User: The target is an eCIS core domain-containing protein from Bacteroidota: MKVRIKENSLLAKIAARKMKADKVAIVFGNTIHLHQTTRTEFLDNKEWVCHELKHVEQYKRNGFVVFICKYLFDWLKNGYYNNKFEVEARRSELEIEKIKTTEFI
The starting binder is a nanobody, numbered sequentially along its chain: EVQLVESGGGLVQPGGSLRLSCAASGRTSSSYAMGWFRQAPGQEREFVALISPSGGFTDYSDSAKGRFTISRDNAKNTVYLQMNSLKPEDTGVYFCAALGQYPLSPDYWGQGTQVTVSS

Co-folded model of the target and the binder:
């Protein structure tokens, strides 16, 4: 699986402001957008990487537009923390073997 | 490292109110999002509420919406859960947690405080 990492992303900065957070990683399609964290720092945090890789898989499984719609509807229904896609991502944080099969570009 | 101590639990009648406190100590930083979780006997620990480091973003479980309010006072390194209109099903041990900023996963847990809602 090929996954792009984009440092200093405007999209991640906007997400950080909306979530009132400092460091953010947000996935759009096959790209992990970073704010206030570097590629090296992010990749060293294996649980964080696995979490975001699950979101990449969710985009691939559902399609880009469909996933965004499903994610937002589930957020409205269940909230942010109990969003089913966030629950799935948190459950995947220990699946570090997936990192070995991922090409980061 | 963050150490968390909950307080304010107790026995309360249905319809009553209770305020839980979570004092954070050690290497304390306002950069942690904070959350409340609860666990009834024989059940898994479930999410109740979370609050962003600045206090500007909150999230609630369906069971907490409209009845519970999470807040924080960063000058005191304390997080609160105001619980109103309590029901017997709210009975359980309530845990405070410090959450990583992204992903929002619990990194540190308190020991818990018992809340019992009974006639």
């Amino acid at each position: 699986m090929k996954v792009r990492i984009k440092e200093n992303s405007l999209l991640a900065k906007i997400a950080a402001r909306k979530m009132k957070a400092d460091k953010v990683a947000i996935v759009f399609g096959n790209t992990i957008h970073l704010h206030q964290t570097t590629r090296t720092e992010f990749l060293d945090n294996k649980e964080w990487v696995c979490h975001e890789l699950k979101h990449v898989e969710q985009y691939k499984r559902n399609g880009f537009v469909v996933f965004i719609c499903k994610y937002l509807f589930d957020w409205l229904k269940n909230g942010y923390y109990n969003n089913k896609f966030e629950v799935e991502a948190r459950r995947s944080e220990l699946e570090i073997e997936k990192i070995k099969t991922t090409e980061f570009i | 490292e963050v150490q968390l101590v909950e307080s304010g639990g107790g026995l309360v009648q249905p319809g009553g109110s209770l305020r839980l406190s979570c004092a954070a100590s050690g290497r304390t930083s306002s950069s942690y999002a904070m959350g409340w979780f609860r666990q009834a006997p024989g059940q898994e620990r479930e999410f109740v509420a979370l609050i962003s480091p600045s206090g500007g973003f909150t999230d609630y479980s369906d069971s907490a919406k409209g009845r519970f309010t999470i807040s924080r006072d960063n000058a005191k390194n304390t997080v609160y859960l105001q619980m109103n209109s309590l029901k017997p099903e709210d009975t359980g041990v309530y845990f405070c947690a410090a959450l990583g900023q992204y992903p929002l996963s619990p990194d540190y847990w308190g020991q818990g405080t018992q809340v019992t809602v009974s006639s």
Where do they meet?

Expert: All structures and binding changes here are computed, not observed. The binder's framework residues Phe37 and Phe47 and its CDR2 meet a target loop containing Tyr80 and Tyr81. CDR3 also reaches that loop, along with the target's helical Trp48, His51 and Glu93. The best design so far is the template for each step.

User: What does G100S + P103S do?

Expert: It is predicted to bind more tightly and becomes the template. In CDR3, Ser103 gives up proline's contact with the target's Trp48, keeps His51 and hydrogen-bonds to Glu93. The binder's Leu104 also gains Tyr81. Position 100 has no steady contact either way, but the mutations' effects cannot be separated.

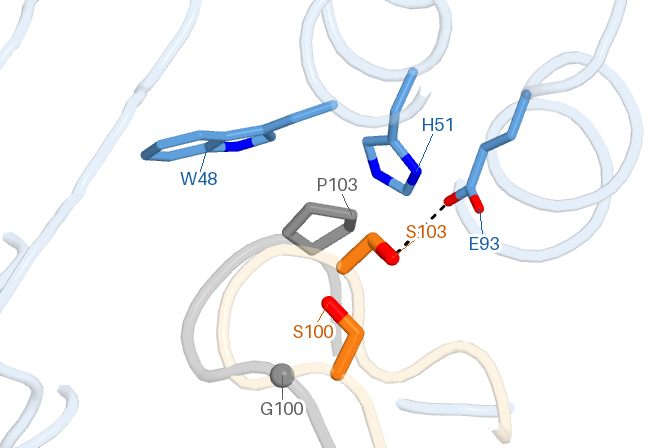
P103S and G100S near Trp48, His51 and Glu93, with old side chains gray, new ones orange and target residues blue. Only one of the repeated predictions is pictured each time, with dashes for its possible hydrogen bonds; the text counts only contacts that most of the models share.

User: And D107L?

Expert: It scores far above the template and is carried forward. Neither aspartate nor leucine at this CDR3 position touches the target steadily, so contacts don't explain the gain.

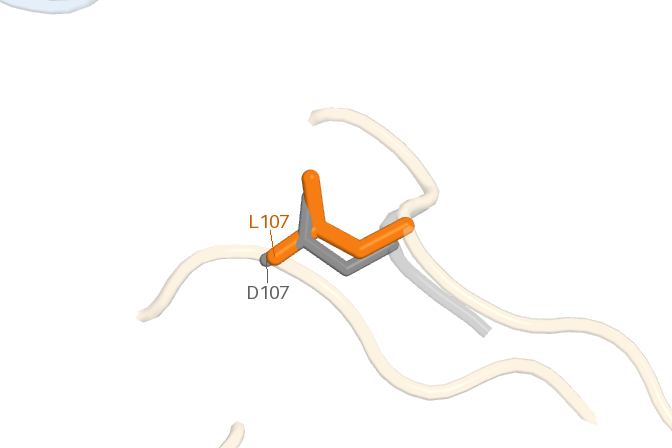
D107L, with no target residue close enough to draw.

User: What about G56S in CDR2?

Expert: It ranks lower, so Gly56 stays. Serine rests against the target's Lys20, which glycine only grazes. The loop may need glycine's backbone freedom more than the extra contact.

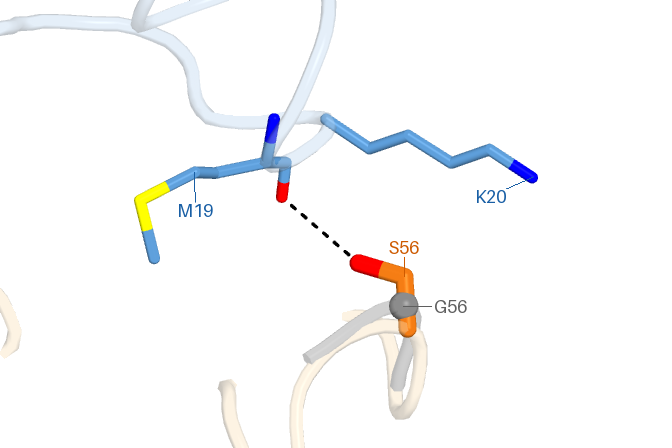
G56S beside the target's Met19 and Lys20.

User: How does S52Q + P106L fare?

Expert: The pair is expected to hurt badly and is dropped. CDR2 position 52 still has no steady contact, while Leu106 loses proline's faint touch on the target's Tyr81. Such small differences explain little, though proline may brace CDR3.

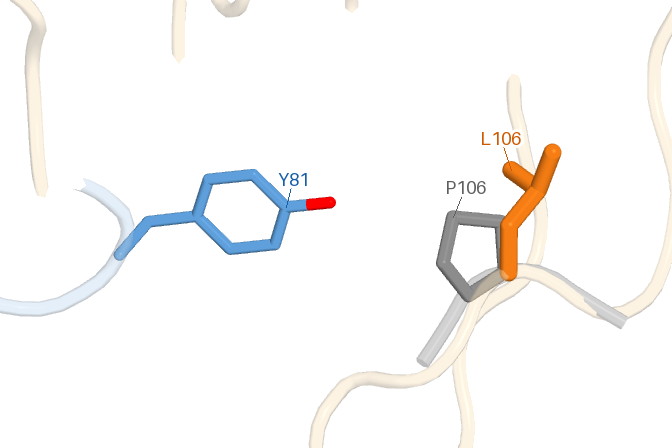
P106L near the target's Tyr81.

User: And S52V + S105D?

Expert: This scores far below the template. Val52 merely brushes the target's Met19 and Lys20. In CDR3, Ser105 hydrogen-bonds to the target's Glu93, whereas aspartate puts a like charge beside it, making repulsion a plausible cause.

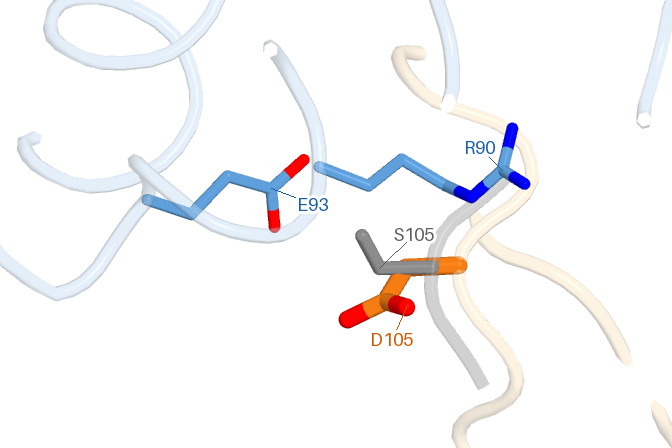
S105D with the target's Arg90 and Glu93.

User: What happens with F57I + D59L in CDR2?

Expert: Predicted binding is much weaker. Ile57 keeps the target's Met19 but trades Tyr80 for Lys20. Leu59 still lies against Tyr80, yet its hydrocarbon side chain cannot make aspartate's hydrogen bonds to the Tyr80 and Tyr81 backbone. The binder's Phe47 also loses Asn82, and new CDR3 contacts apparently don't compensate.

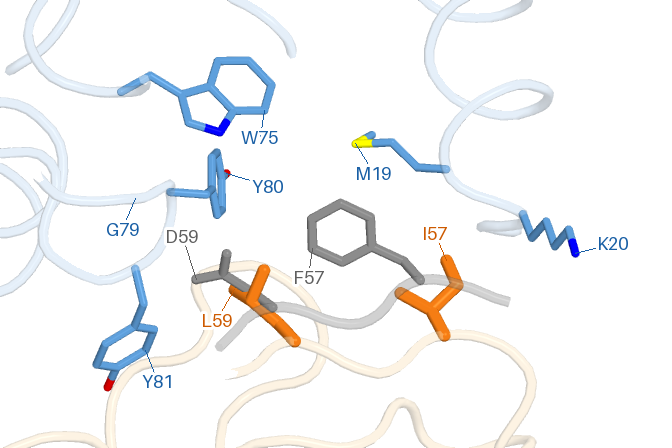
F57I and D59L near the target's Met19, Lys20, Tyr80 and Tyr81.

User: What about L50I + Y102T?

Expert: It ranks far lower. Ile50 in CDR2 keeps leucine's contact with the target's Tyr81. In CDR3, Tyr102 spans the target's Lys23 and Trp48, while the shorter threonine reaches only Trp48. Lost coverage may matter, though either mutation could be responsible.

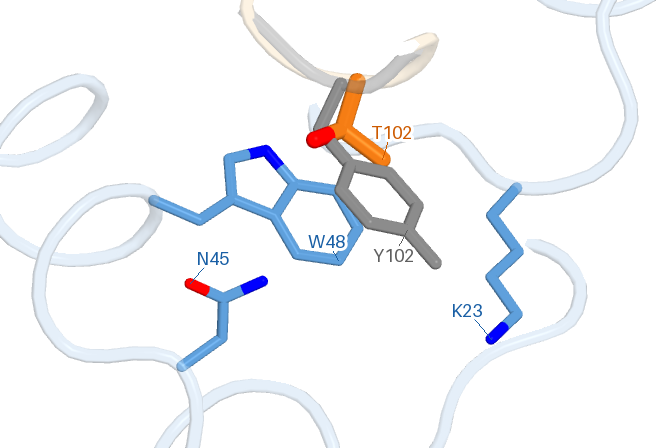
Y102T with the target's Lys23, Asn45 and Trp48.

User: And S103G alone?

Expert: The prediction is much weaker binding. Glycine loses serine's packing against the target's His51 and its hydrogen bond to Glu93, leaving only glancing contacts. A side chain here seems important.

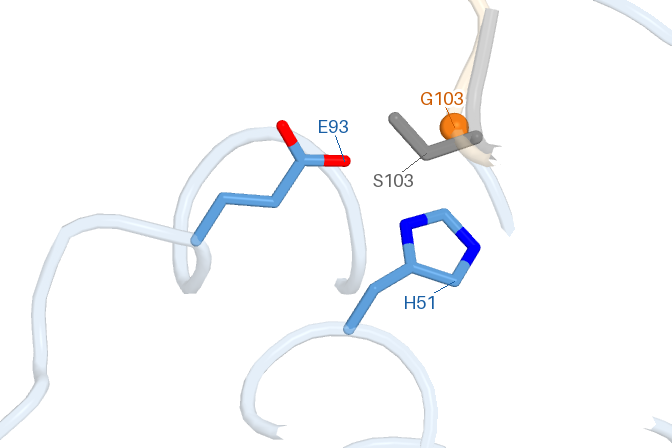
S103G beside the target's His51 and Glu93.

User: How does S52G + S103Y compare?

Expert: It ranks higher and becomes the template. Tyr103 gives up the hydrogen bond, but its broad ring lies against the target's Glu47, Trp48, His51 and Glu93. That coverage probably helps, although Gly52, which makes no steady contact, could contribute through loop shape.

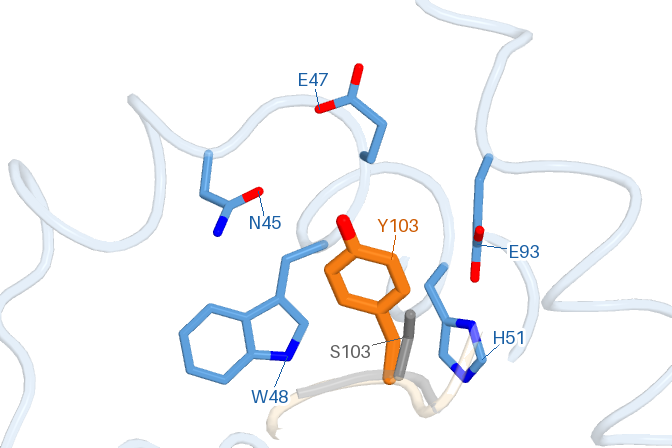
S103Y among the target's Glu47, Trp48, His51 and Glu93.

User: What does F57S do?

Expert: It is expected to hurt, so Phe57 stays. The ring covers the target's Met19 and Tyr80, whereas serine scarcely reaches Met19. The binder's Ser54 also loses its hydrogen bond to the Lys20 backbone, suggesting the ring helps seat CDR2.

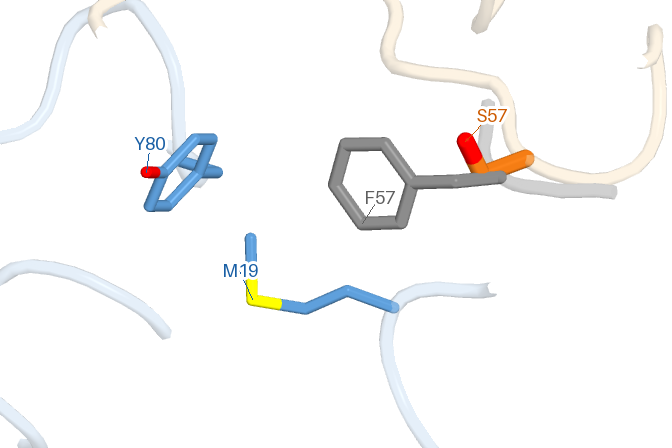
F57S with the target's Met19 and Tyr80.

User: And D59F + L104I?

Expert: This ranks far lower, with no reliable placement on the target, so its contacts are unknown. In the template, both Asp59 and Leu104 engage the target's Tyr80 and Tyr81, and altering them together may unseat the binder.

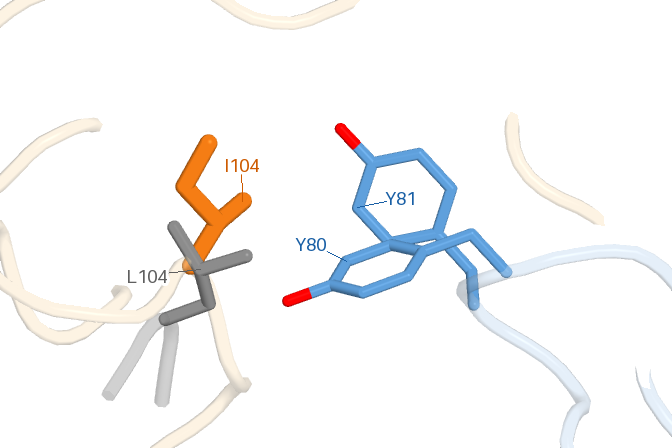
L104I near the target's Tyr80 and Tyr81.

User: What about Y102V + Y103F?

Expert: The pair scores far below the template. Both CDR3 positions keep the same target partners, so the contacts offer no clear reason. Valine's smaller surface or phenylalanine's missing hydroxyl might matter.

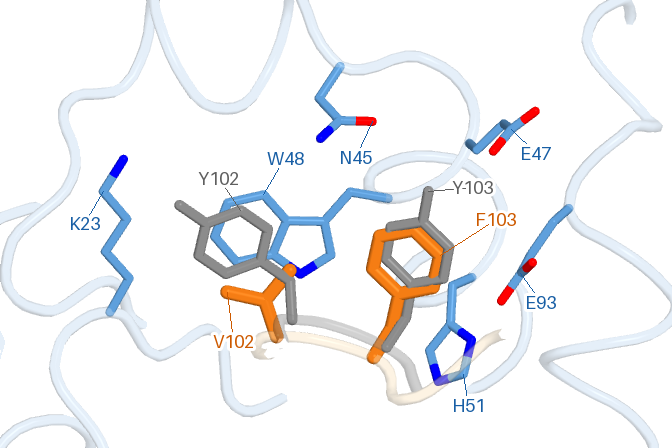
Y102V and Y103F near the target's Lys23, Glu47, Trp48, His51 and Glu93.

User: How about Y103K + L107D?

Expert: It is predicted to bind much more weakly. Lys103 forms salt bridges with the target's Glu47 and Glu93 but loses Trp48, and the binder's Leu104 loses Tyr81. Asp107, still without steady contact, reverses an earlier large gain, so lysine cannot be singled out.

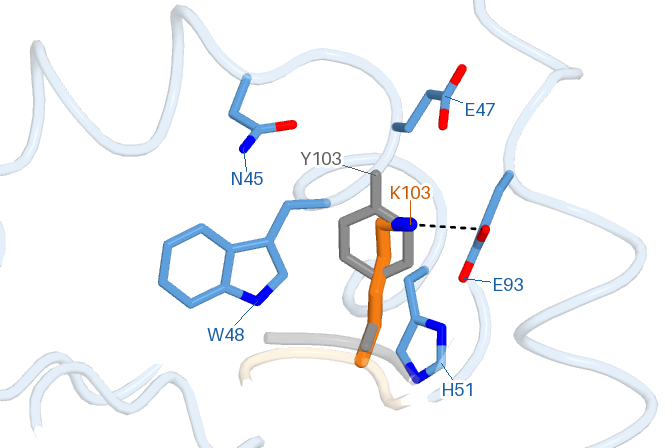
Y103K with the target's Glu47, Trp48, His51 and Glu93.

User: And D59N + Y103K?

Expert: This too ranks far lower. Lys103 makes those salt bridges and retains Trp48. Asn59 keeps the hydrogen bond to the target's Tyr81 backbone but loses the one to Tyr80, and Ser54's bond to Lys20 disappears. The added charge pairing does not rescue the combination.

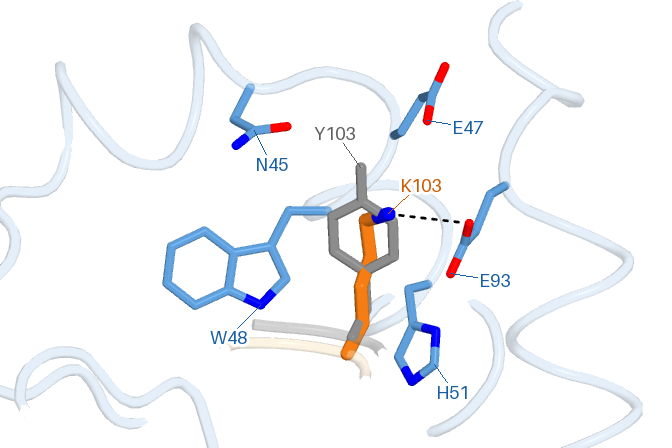
Y103K near the target's Glu47, Trp48 and Glu93.

User: What does G56T + D59N give?

Expert: Much weaker predicted binding. Like glycine, Thr56 only skims the target's Lys20, and Asn59 again misses the Tyr80 backbone. The binder's Ser54 loses Lys20 and Phe57 loses Met19, suggesting CDR2 sits less snugly.

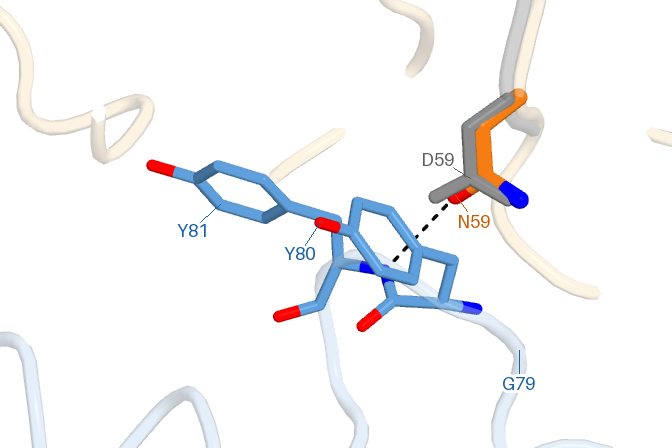
D59N beside the target's Gly79, Tyr80 and Tyr81.

User: And G56V + S105E?

Expert: These are expected to hurt considerably. Val56 presses against the target's Lys20, while Ser54's hydrogen bond there is lost. Glu105 replaces serine's hydrogen bond to the target's Glu93 with a like-charge contact, which is probably repulsive.

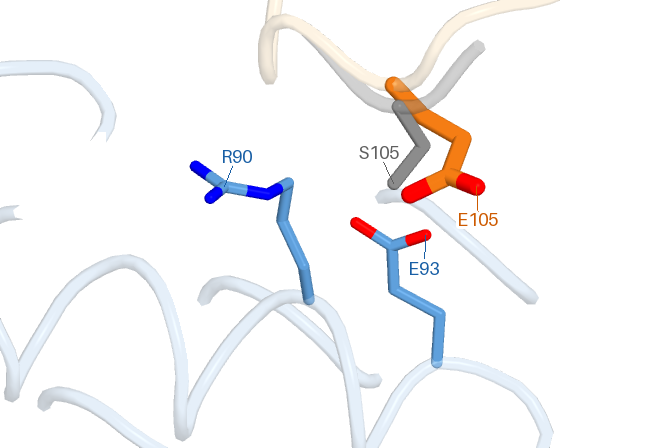
S105E with the target's Arg90 and Glu93.

User: What about L50R + G56E?

Expert: It scores far below the template and has no trustworthy bound arrangement. Arginine may fit poorly where Leu50 meets the target's Tyr81, and glutamate may constrain the loop at Gly56, but there are no dependable contacts to check.

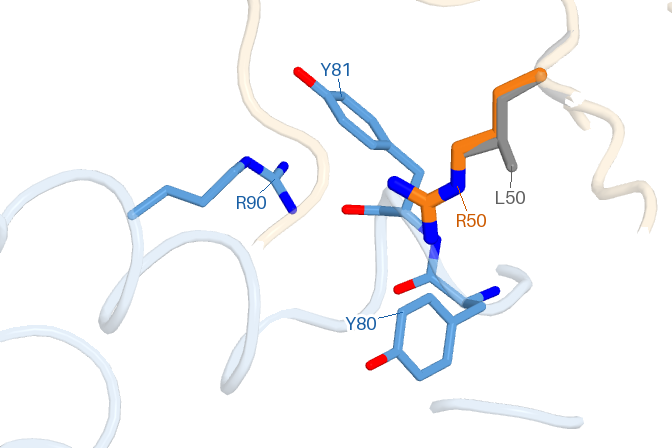
L50R overlaid on the template's pose, near the target's Tyr80, Tyr81 and Arg90.

User: How does G56D + D59H do?

Expert: It ranks far lower. Asp56 touches the target's Lys20 without forming a salt bridge. His59 stays against Tyr80 but loses aspartate's backbone hydrogen bonds. The binder's Ser54 and Phe57 also lose Lys20 and Tyr80, respectively, again suggesting a loosened CDR2.

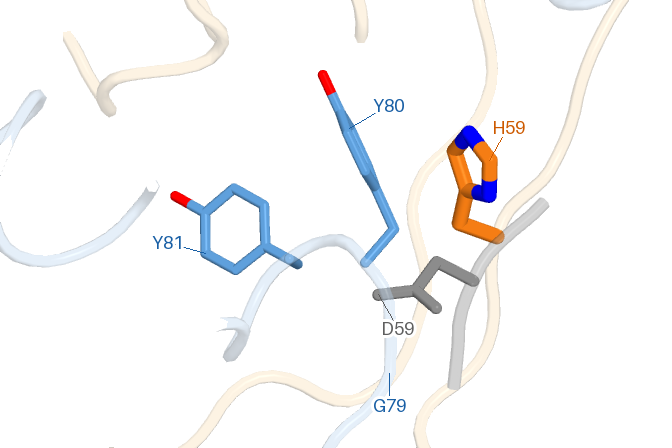
D59H beside the target's Gly79, Tyr80 and Tyr81.

User: And L104S?

Expert: It is predicted to bind far more weakly. Leucine's hydrophobic packing against the target's Tyr80 and Tyr81 gives way to a backbone hydrogen bond to Tyr81. The binder shifts, gaining some contacts, but Tyr102 loses Lys23 and Tyr103 loses Glu47 and Trp48. Leu104 appears to anchor CDR3.

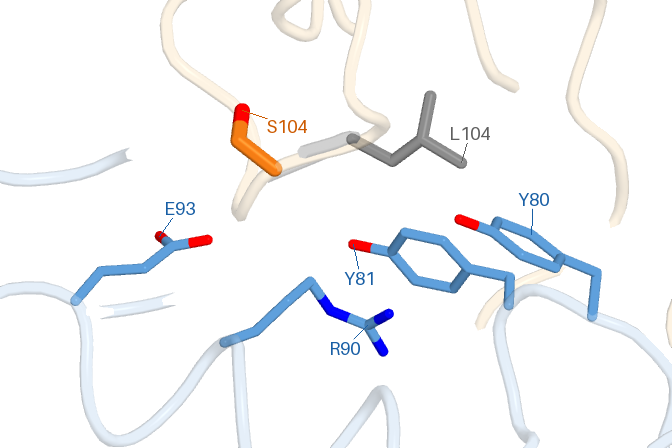
L104S with the target's Tyr80, Tyr81, Arg90 and Glu93.

User: Which design comes out best?

Expert: The one carrying S52G + G100S + P103Y + D107L, which ranks far above the start and has a confidently predicted interface: EVQLVESGGGLVQPGGSLRLSCAASGRTSSSYAMGWFRQAPGQEREFVALIGPSGGFTDYSDSAKGRFTISRDNAKNTVYLQMNSLKPEDTGVYFCAALSQYYLSPLYWGQGTQVTVSS

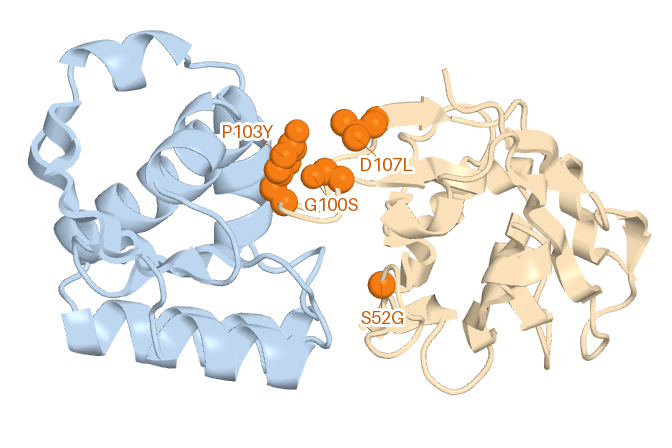
The final complex, with the target pale blue, the binder pale orange and side chains differing from the start as orange spheres.

User: So what does this target want from a binder?

Expert: The predictions favor hydrophobic cover for the target's Tyr80 and Tyr81, supplied by the binder's Phe37, Phe47, Leu50, Phe57 and Leu104, with Asp59 hydrogen-bonding to that loop's backbone. Around the target's Trp48 they favor tyrosines at 102 and 103, and beside Glu93 a small, neutral hydrogen-bonding residue such as Ser105. They also prefer Gly56, and leucine over aspartate at 107 for reasons the contacts leave open.

The clearest things to avoid are serine at 56, 57 or 104 and glycine at 103. Acids at 105, lysine at 103 and replacements for Asp59 also look unfavorable, though they appear only alongside other mutations.